# Side chains at the interface between a nanobody and a 4,5-dioxygenase

The target was a 4,5-dioxygenase from bacteria of the phylum Pseudomonadota. The site considered here comprised histidine-rich strands together with neighbouring loops and helical segments.

Target sequence: MIPADPARRSGESPAVESWHAHVYFDAATRDAAWALRERIVATFGAAMQMGRFHERPVGPHPRWSYQVAFKPEEFARIATWLALHHDGLDVFLHPNTGDALTDHRDRAIWIGRSHVLDLAVLGG

The binder was a nanobody (VHH) of 116 residues, whose three variable loops are called CDR1, CDR2 and CDR3.

Starting sequence: QLQLVESGGGLVQAGGSMRLSCAASGTYSFDEYGWHRQAPGKQRELVAKIDDDRTIYDDSVKGRFTISRDNTKNTVYLQMNSLKVEDTAVYYCAAGFEDFGRYLYWGQGTQVTVSS

Backbone model:
């Protein structure tokens, strides 16, 4: 099988290999963010991968955060749960398609308030 | 604009020591750094990795090499002691963020040659 030529790929959406949900917080909401983190782990277990608890801005994220990584088949369940239980914390969701700049800039989903990302680290 | 620049490589006798440095240009704070090496005709292999709270070493360098970082200088180091001829390779620095699941930047590499 020869790899698809550009003309064939022009009609197809990029594959979504995974999703990240980043729960944003700060020093004032640290305990609430940790409590939510524990609830996410208890609720979803092996259906997601919990990232490190960052008490500083990292990468493109303008706030303290932690990430929840999950496969596309978990999206409906996890995104719905976060929409209902984010406890006033803002959540940034994006797909992972291999194009990080586009994924963060153009394919963002926000639960709660949106934030301005530092896209320069992604080449933007 | 953002670059990783390795330094400190060169020629050293077996049993000797050498310290590699990797400086990141720009203002971004990476949360993952790694040193990899590639000998002629071999695949690039992990030597050492450091993130916010742990270090990981390849078995062939445990007890001899130490990775460390200085966030105030945006620099990562590889201290290499008890060097062996088999440590001869080009050493590459890599850096990234957990968000990407992979290193975002690689340096051009620095040659380390260990003579018998």
């Amino acid at each position: 099988m020869i790899p698809a030529d550009p003309a064939r790929r022009s009609g197809e959406s990029p594959a979504v290999e995974s999703w990240h949900a980043h729960v944003y917080f700060d020093a004032a909401t640290r305990d609430a963010a940790w409590a939510l983190r524990e609830r996410i782990v208890a609720t979803f277990g092996a259906a997601m991968q919990m990232g490190r608890f960052h008490e500083r801005p990292v990468g493109p994220h303008p706030r303290w955060s932690y990430q929840v990584a999950f496969k596309p088949e978990e999206f409906a369940r996890i995104a719905t749960w976060l929409a209902l239980h984010h406890d006033g914390l803002d959540v940034f969701l994006h797909p992972n398609t291999g194009d990080a700049l586009t994924d963060h800039r153009d394919r963002a989903i926000w639960i709660g308030r949106s934030h301005v990302l530092d896209l320069a680290v992604l080449g933007g | 604009q953002l670059q990783l620049v390795e330094s400190g490589g060169g020629l050293v006798q077996a049993g000797g020591s050498m310290r590699l440095s990797c400086a990141a240009s720009g203002t971004y704070s990476f949360d993952e750094y790694g040193w990899h090496r590639q000998a002629p005709g071999k695949q690039r292999e992990l030597v050492a990795k450091i993130d916010d709270d742990r270090t990981i070493y390849d078995d062939s360098v445990k007890g001899r090499f130490t990775i460390s970082r200085d966030n105030t200088k945006n620099t990562v180091y590889l201290q290499m002691n008890s060097l062996k001829v088999e440590d001869t390779a080009v050493y590459y620095c890599a850096a990234g963020f957990e968000d990407f699941g992979r290193y975002l930047y690689w340096g051009q590499g620095t040659q380390v040659t260990v003579s018998s």

All structures and binding effects described here were computed rather than measured. Residues are numbered sequentially along each chain, not by an antibody convention. Each variant was made from, and compared with, the template, meaning the best design up to that point.

## Positions in CDR3 and CDR2

For the binder in complex with the target, Asp99Ser in CDR3 was predicted to be an affinity-reducing change. The substitution replaced a negatively charged carboxylate with a small, neutral hydroxyl. Neither the starting design nor the variant could be placed reliably on the target, so no particular contact could account for the result.

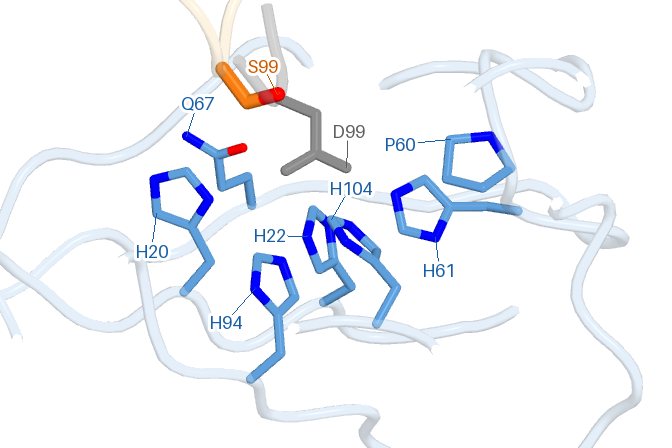
Close-up of Asp99Ser, with the old side chain in gray, the new one in orange and target residues, including His20, His22, His61, His94 and His104, in blue. Each close-up shows one of several predicted models, with close polar atoms joined by dashes; the description keeps to bonds found in a majority of the models.

The Asp99Arg variant was also predicted to bind more loosely than the template. Arginine reversed the charge and added considerable length, but the binding geometry was again too uncertain to interpret. The starting design remained the template.

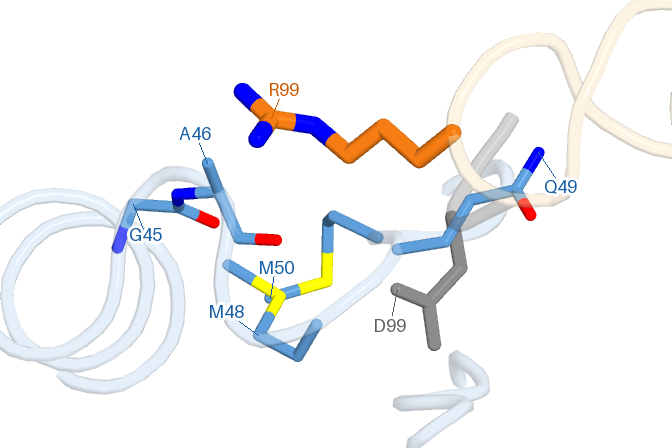
Asp99Arg, with the old binder laid onto the new pose, shown with target Gly45, Ala46, Met48, Gln49 and Met50.

With Asp51Glu in CDR2, predicted binding went up. Whereas the template had no well-defined placement, the variant's Glu51 formed a salt bridge with target Arg52. Glutamate carries the same charge as aspartate on a side chain one methylene longer, and the extra reach may have helped it meet the arginine. This variant became the template.

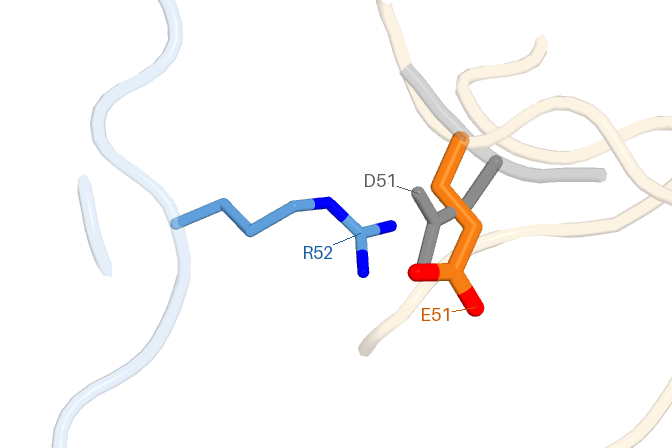
Asp51Glu in the binder, shown with target Arg52.

The modelled interaction benefited greatly from Phe100Val in CDR3. The phenylalanine had rested against target Ala100 and Leu122, both in helices, whereas valine only grazed them. Reduced contact does not by itself explain a gain. One possibility is that the ring was too bulky for this spot, and that a smaller nonpolar group let the rest of the loop settle better. Val100 was carried forward with Glu51.

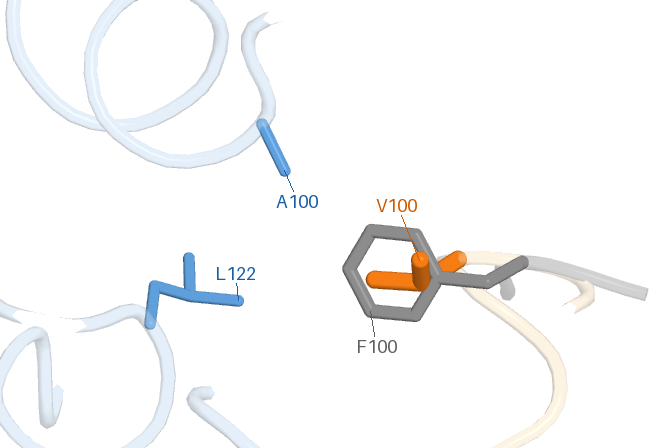
Phe100Val in the binder, shown with target Ala100 and Leu122.

## Around the target's Arg52, Val121 and histidines

Glu32Arg in CDR1 was computed to be a strongly affinity-reducing change. Glu32 had formed a salt bridge with target Arg52, while the new arginine found no lasting partner. The losses extended to other binder residues: Asp31 lost its salt bridge with target Arg52 and its hydrogen bond to target His54, and Glu98 lost contact with target Gly51. A positive charge facing the target's arginine probably unsettled the surrounding network. Glu32 was retained.

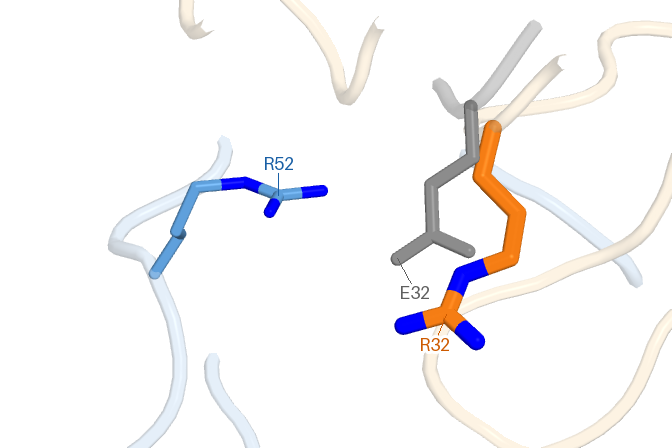
Glu32Arg in the binder, shown with target Arg52.

The Leu104Phe variant, altered in CDR3, was predicted to be on par with the template. Leucine and phenylalanine alike made only glancing contact with target Val121 and Leu122. The position seemed to lie at the rim of the interface, where a larger hydrophobic group had little to add, and the template kept its leucine.

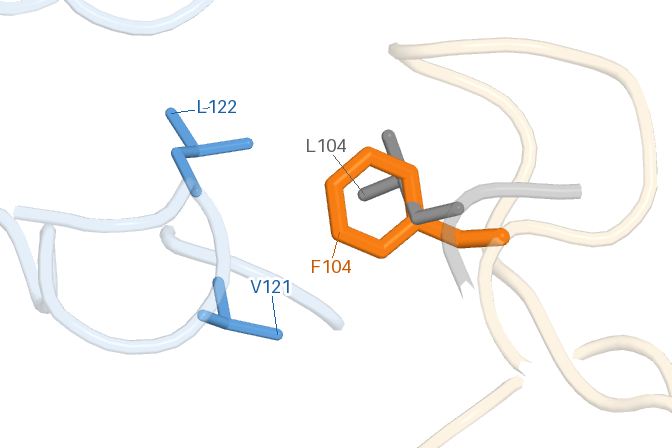
Leu104Phe in the binder, shown with target Val121 and Leu122.

With Asp99Gln, predicted binding went down sharply. In the current template, Asp99 lay against target His22 and hydrogen-bonded to target His20, His22, His61, His94 and His104, with its backbone also bonding to His20. The glutamine variant could not be positioned with confidence. A longer, uncharged side chain was presumably a poor match for a histidine cluster that had accommodated a compact carboxylate, and the substitution was dropped.

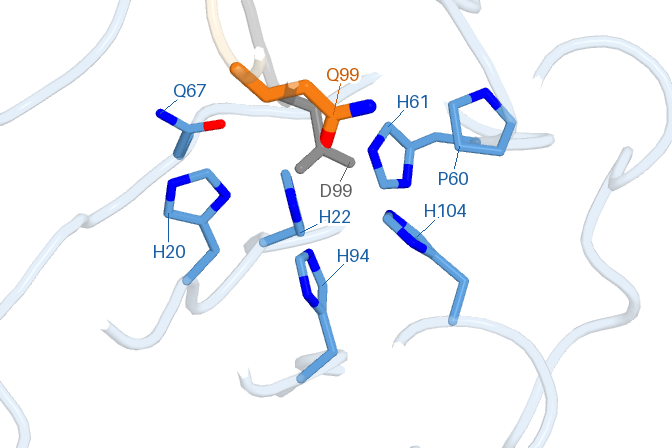
Asp99Gln, shown with target residues including His20, His22, His61, His94 and His104.

The modelled interaction was essentially unaffected by Asp52Ser in CDR2. The binder's Asp52 had lain against target Arg52 and formed salt bridges with both it and target Arg56. Serine merely brushed target Arg52 and His54. The salt bridges apparently contributed little on balance, as can happen when the cost of removing water from charged groups offsets their attraction. The template was unchanged.

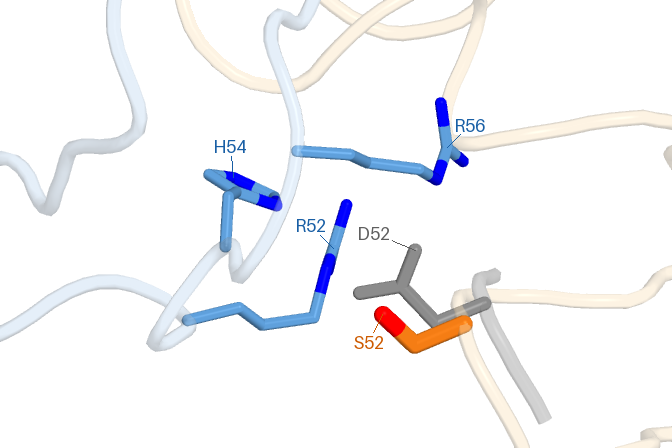
Asp52Ser in the binder, shown with target Arg52, His54 and Arg56.

Asp99Glu was predicted to be an affinity-reducing change. Glutamate still lay against target His22 and hydrogen-bonded to target His61 and His104, but the bonds to His20, His22 and His94 were gone. Elsewhere, binder Asp52 gained a hydrogen bond to target His54, and binder Tyr105 lost its packing against target Val121. The penalty was smaller than with glutamine, suggesting that the charge helped but could not compensate for the added length. Asp99 stayed.

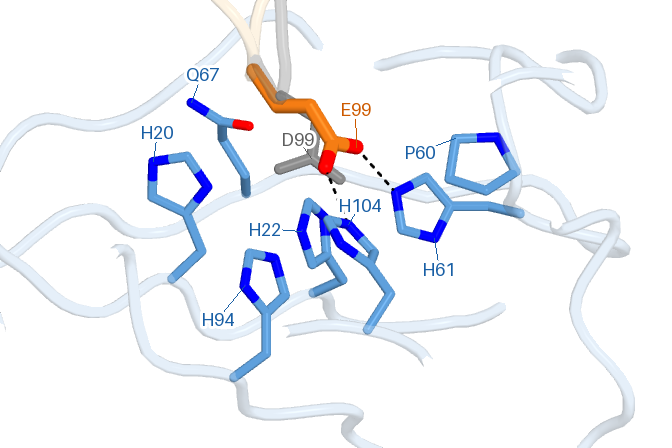
Asp99Glu, shown with target Pro60, Gln67 and histidines including His22, His61 and His104.

The Glu98Gln variant, altered in CDR3, was predicted to bind far more loosely than the template. Glu98 had fitted against target Gly51, Arg52 and Gln67, making hydrogen bonds to the backbone of Arg52 and to target His54. With glutamine, no dependable binding mode emerged. Because the two side chains are almost the same size, the likely cause was the loss of charge or the exchange of an acceptor oxygen for a donor amide group. Glu98 was kept.

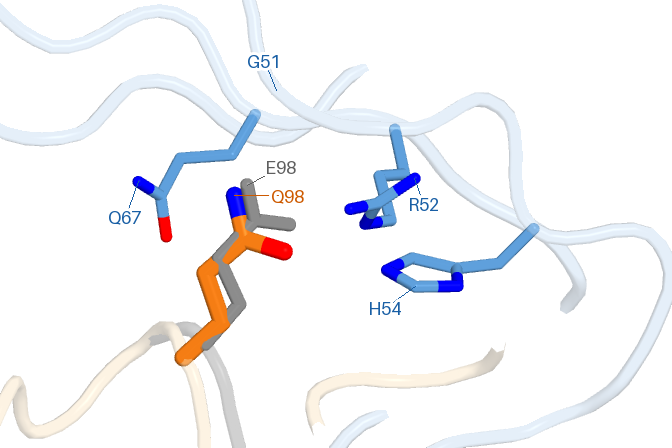
Glu98Gln, shown with target Gly51, Arg52, His54 and Gln67.

## CDR1 and its neighbouring loops

With Asp31Leu in CDR1, predicted binding fell steeply. Asp31 had made a salt bridge with target Arg52 and a hydrogen bond to target His54, while nestling against His54 and Val58. Leucine has a similar branched shape but can make neither polar interaction, which may explain why the variant had no reliable placement. It was not carried forward.

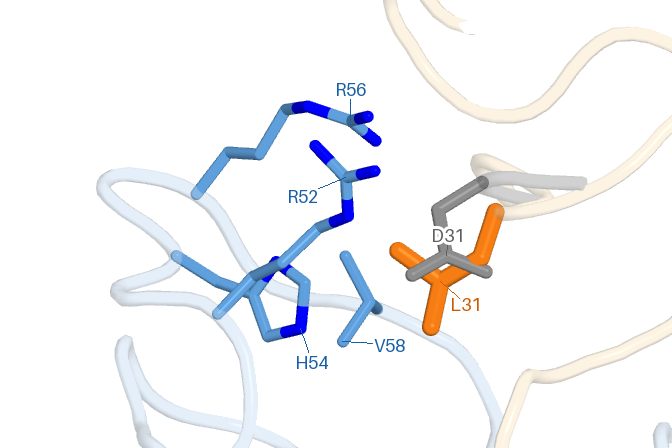
Asp31Leu, shown with target Arg52, His54, Arg56 and Val58.

The computed interaction was little affected by Tyr28Met, also in CDR1. Tyrosine had lain across target Asp118, Ala120 and Val121, whereas methionine kept only the contact with Val121. The ring's broader footprint therefore seemed dispensable, although methionine offered no advantage and Tyr28 remained.

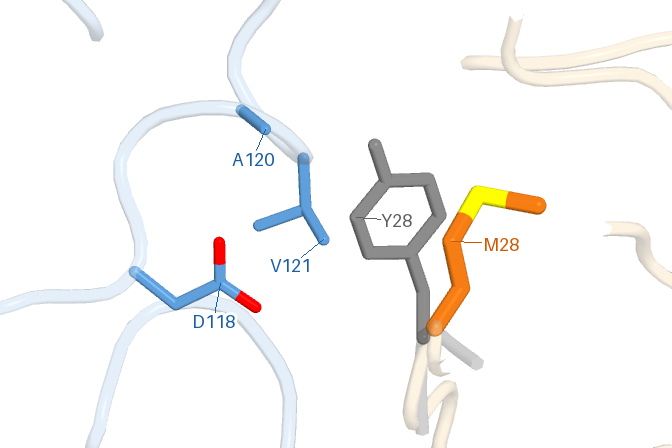
Tyr28Met, shown with target Asp118, Ala120 and Val121.

Asp52Ile in CDR2 was modelled as an affinity-reducing change. Isoleucine gave up the salt bridges with target Arg52 and Arg56 and leaned on target His54, while binder Asp31 lost its hydrogen bond to that histidine. Serine had shed the same salt bridges without evident cost, so their loss was unlikely to be the whole explanation. More plausibly, the bulky, branched side chain disturbed the neighbouring polar contact. The template kept Asp52.

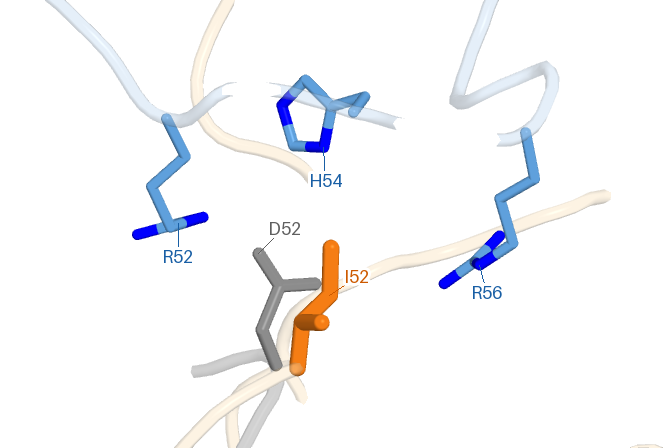
Asp52Ile in the binder, shown with target Arg52, His54 and Arg56.

The Asp99Asn variant was expected to bind much more loosely than the template. Aspartate's hydrogen-bond network with the target histidines gave way to a complex of uncertain geometry. Asparagine preserves size while removing charge, the converse of glutamate. Taken with the serine, arginine and glutamine variants, the pair suggested that this position needed both a negative charge and a short side chain. Asp99 was again retained.

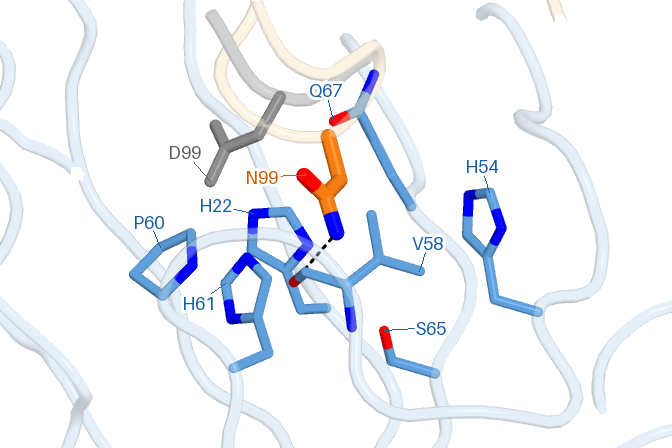
Asp99Asn, shown with target His22, His54, Val58, Pro60, His61, Ser65 and Gln67.

With Asp31Met, predicted binding dropped substantially. Methionine could not reproduce aspartate's salt bridge with target Arg52 and was a poor hydrogen-bond partner for target His54, and the variant's position on the target was unresolved. Since flexible methionine fared as poorly as branched leucine, the missing carboxylate was a likelier cause than side-chain shape. The template did not change.

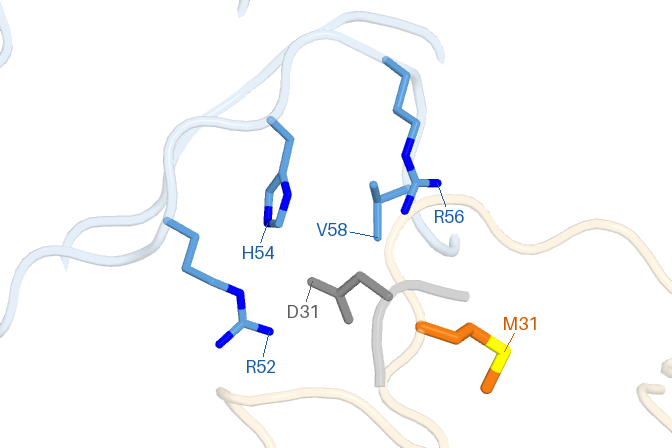
Asp31Met, with the variant laid onto the earlier design's pose, shown with target Arg52, His54, Arg56 and Val58.

The modelled interaction was largely unaffected by Tyr28Arg. Like tyrosine, arginine touched target Asp118 and Val121. It gave up target Ala120, but added a salt bridge with Asp118 and lay against target Gly59, hydrogen-bonding to its backbone. The cost of ordering and desolvating a long, charged side chain may have cancelled these gains. As with methionine, the position appeared tolerant, and Tyr28 was kept.

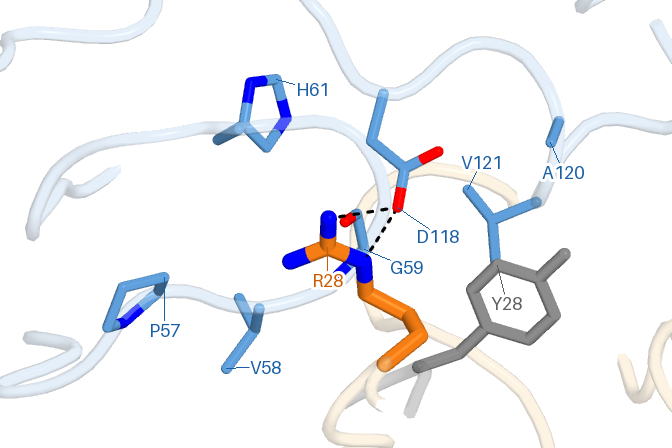
Tyr28Arg, shown with target residues including Gly59, Asp118, Ala120 and Val121.

Phe97Leu in CDR3 was predicted to be an affinity-enhancing change. Phenylalanine had contacted target Val58, Gly59, Pro60, Val121 and Leu122, whereas leucine touched only Gly59 and Val121. However, binder Asp31 gained a backbone hydrogen bond to target Arg52, and binder Val100 settled against target Ala100. The smaller hydrophobic side chain may have allowed both loops to seat more closely. Leu97 was carried forward.

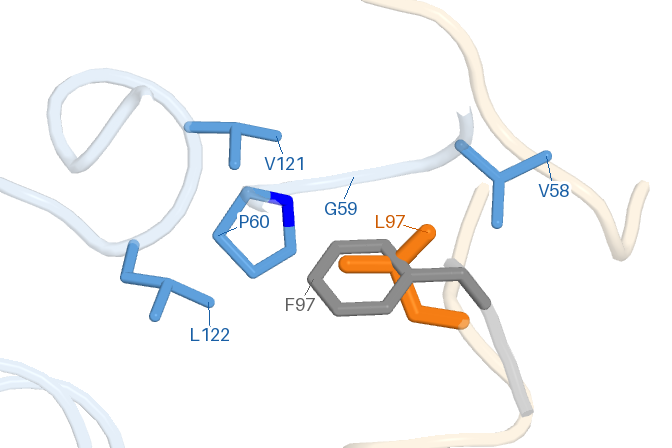
Phe97Leu, shown with target Val58, Gly59, Pro60, Val121 and Leu122.

## The assembled interface

The best design overall combined Asp51Glu, Phe97Leu and Phe100Val. Its predicted binding was far better than that of the starting design, and its interface was modelled with confidence.

Final sequence: QLQLVESGGGLVQAGGSMRLSCAASGTYSFDEYGWHRQAPGKQRELVAKIEDDRTIYDDSVKGRFTISRDNTKNTVYLQMNSLKVEDTAVYYCAAGLEDVGRYLYWGQGTQVTVSS

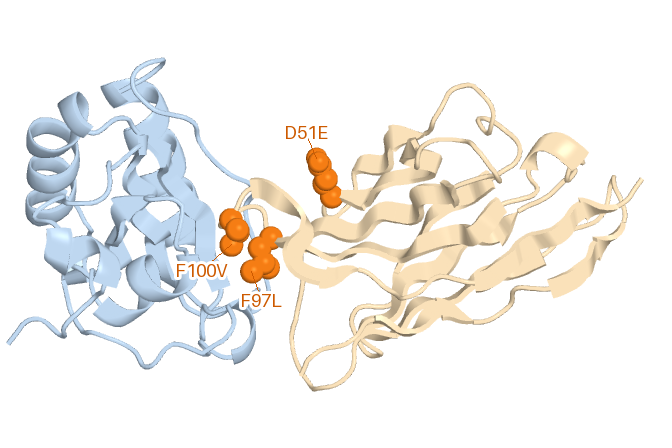
The whole final complex, with the target in pale blue, the binder in pale orange and the side chains that differ from the start as orange spheres.

Several unvaried binder residues also took part. Ser29 hydrogen-bonded to target Arg56 and to the backbone at target Pro57 and Gly59. Phe30 rested on target Val121, and Tyr105 hydrogen-bonded to that valine's backbone.

Against this target, the predictions favored a binder built around acidic side chains: a short carboxylate at Asp99 for the histidine cluster, and Asp31, Glu32 and Glu98 for the target loop bearing Arg52 and His54. Glutamate was preferred to aspartate at binder position 51, although its salt bridge was not among the final model's contacts. At binder positions 97 and 100, which faced the target's Gly59, Val121 and Ala100, the predictions favored leucine and valine respectively. Binder positions 28 and 104 tolerated the substitutions tried, and position 52 accepted aspartate or serine.

The changes to avoid in the binder, according to these predictions, were removing the charge at 31, 98 or 99, reversing it at 32 or 99, lengthening the side chain at 99, placing isoleucine at 52, and putting phenylalanine at 97 or 100.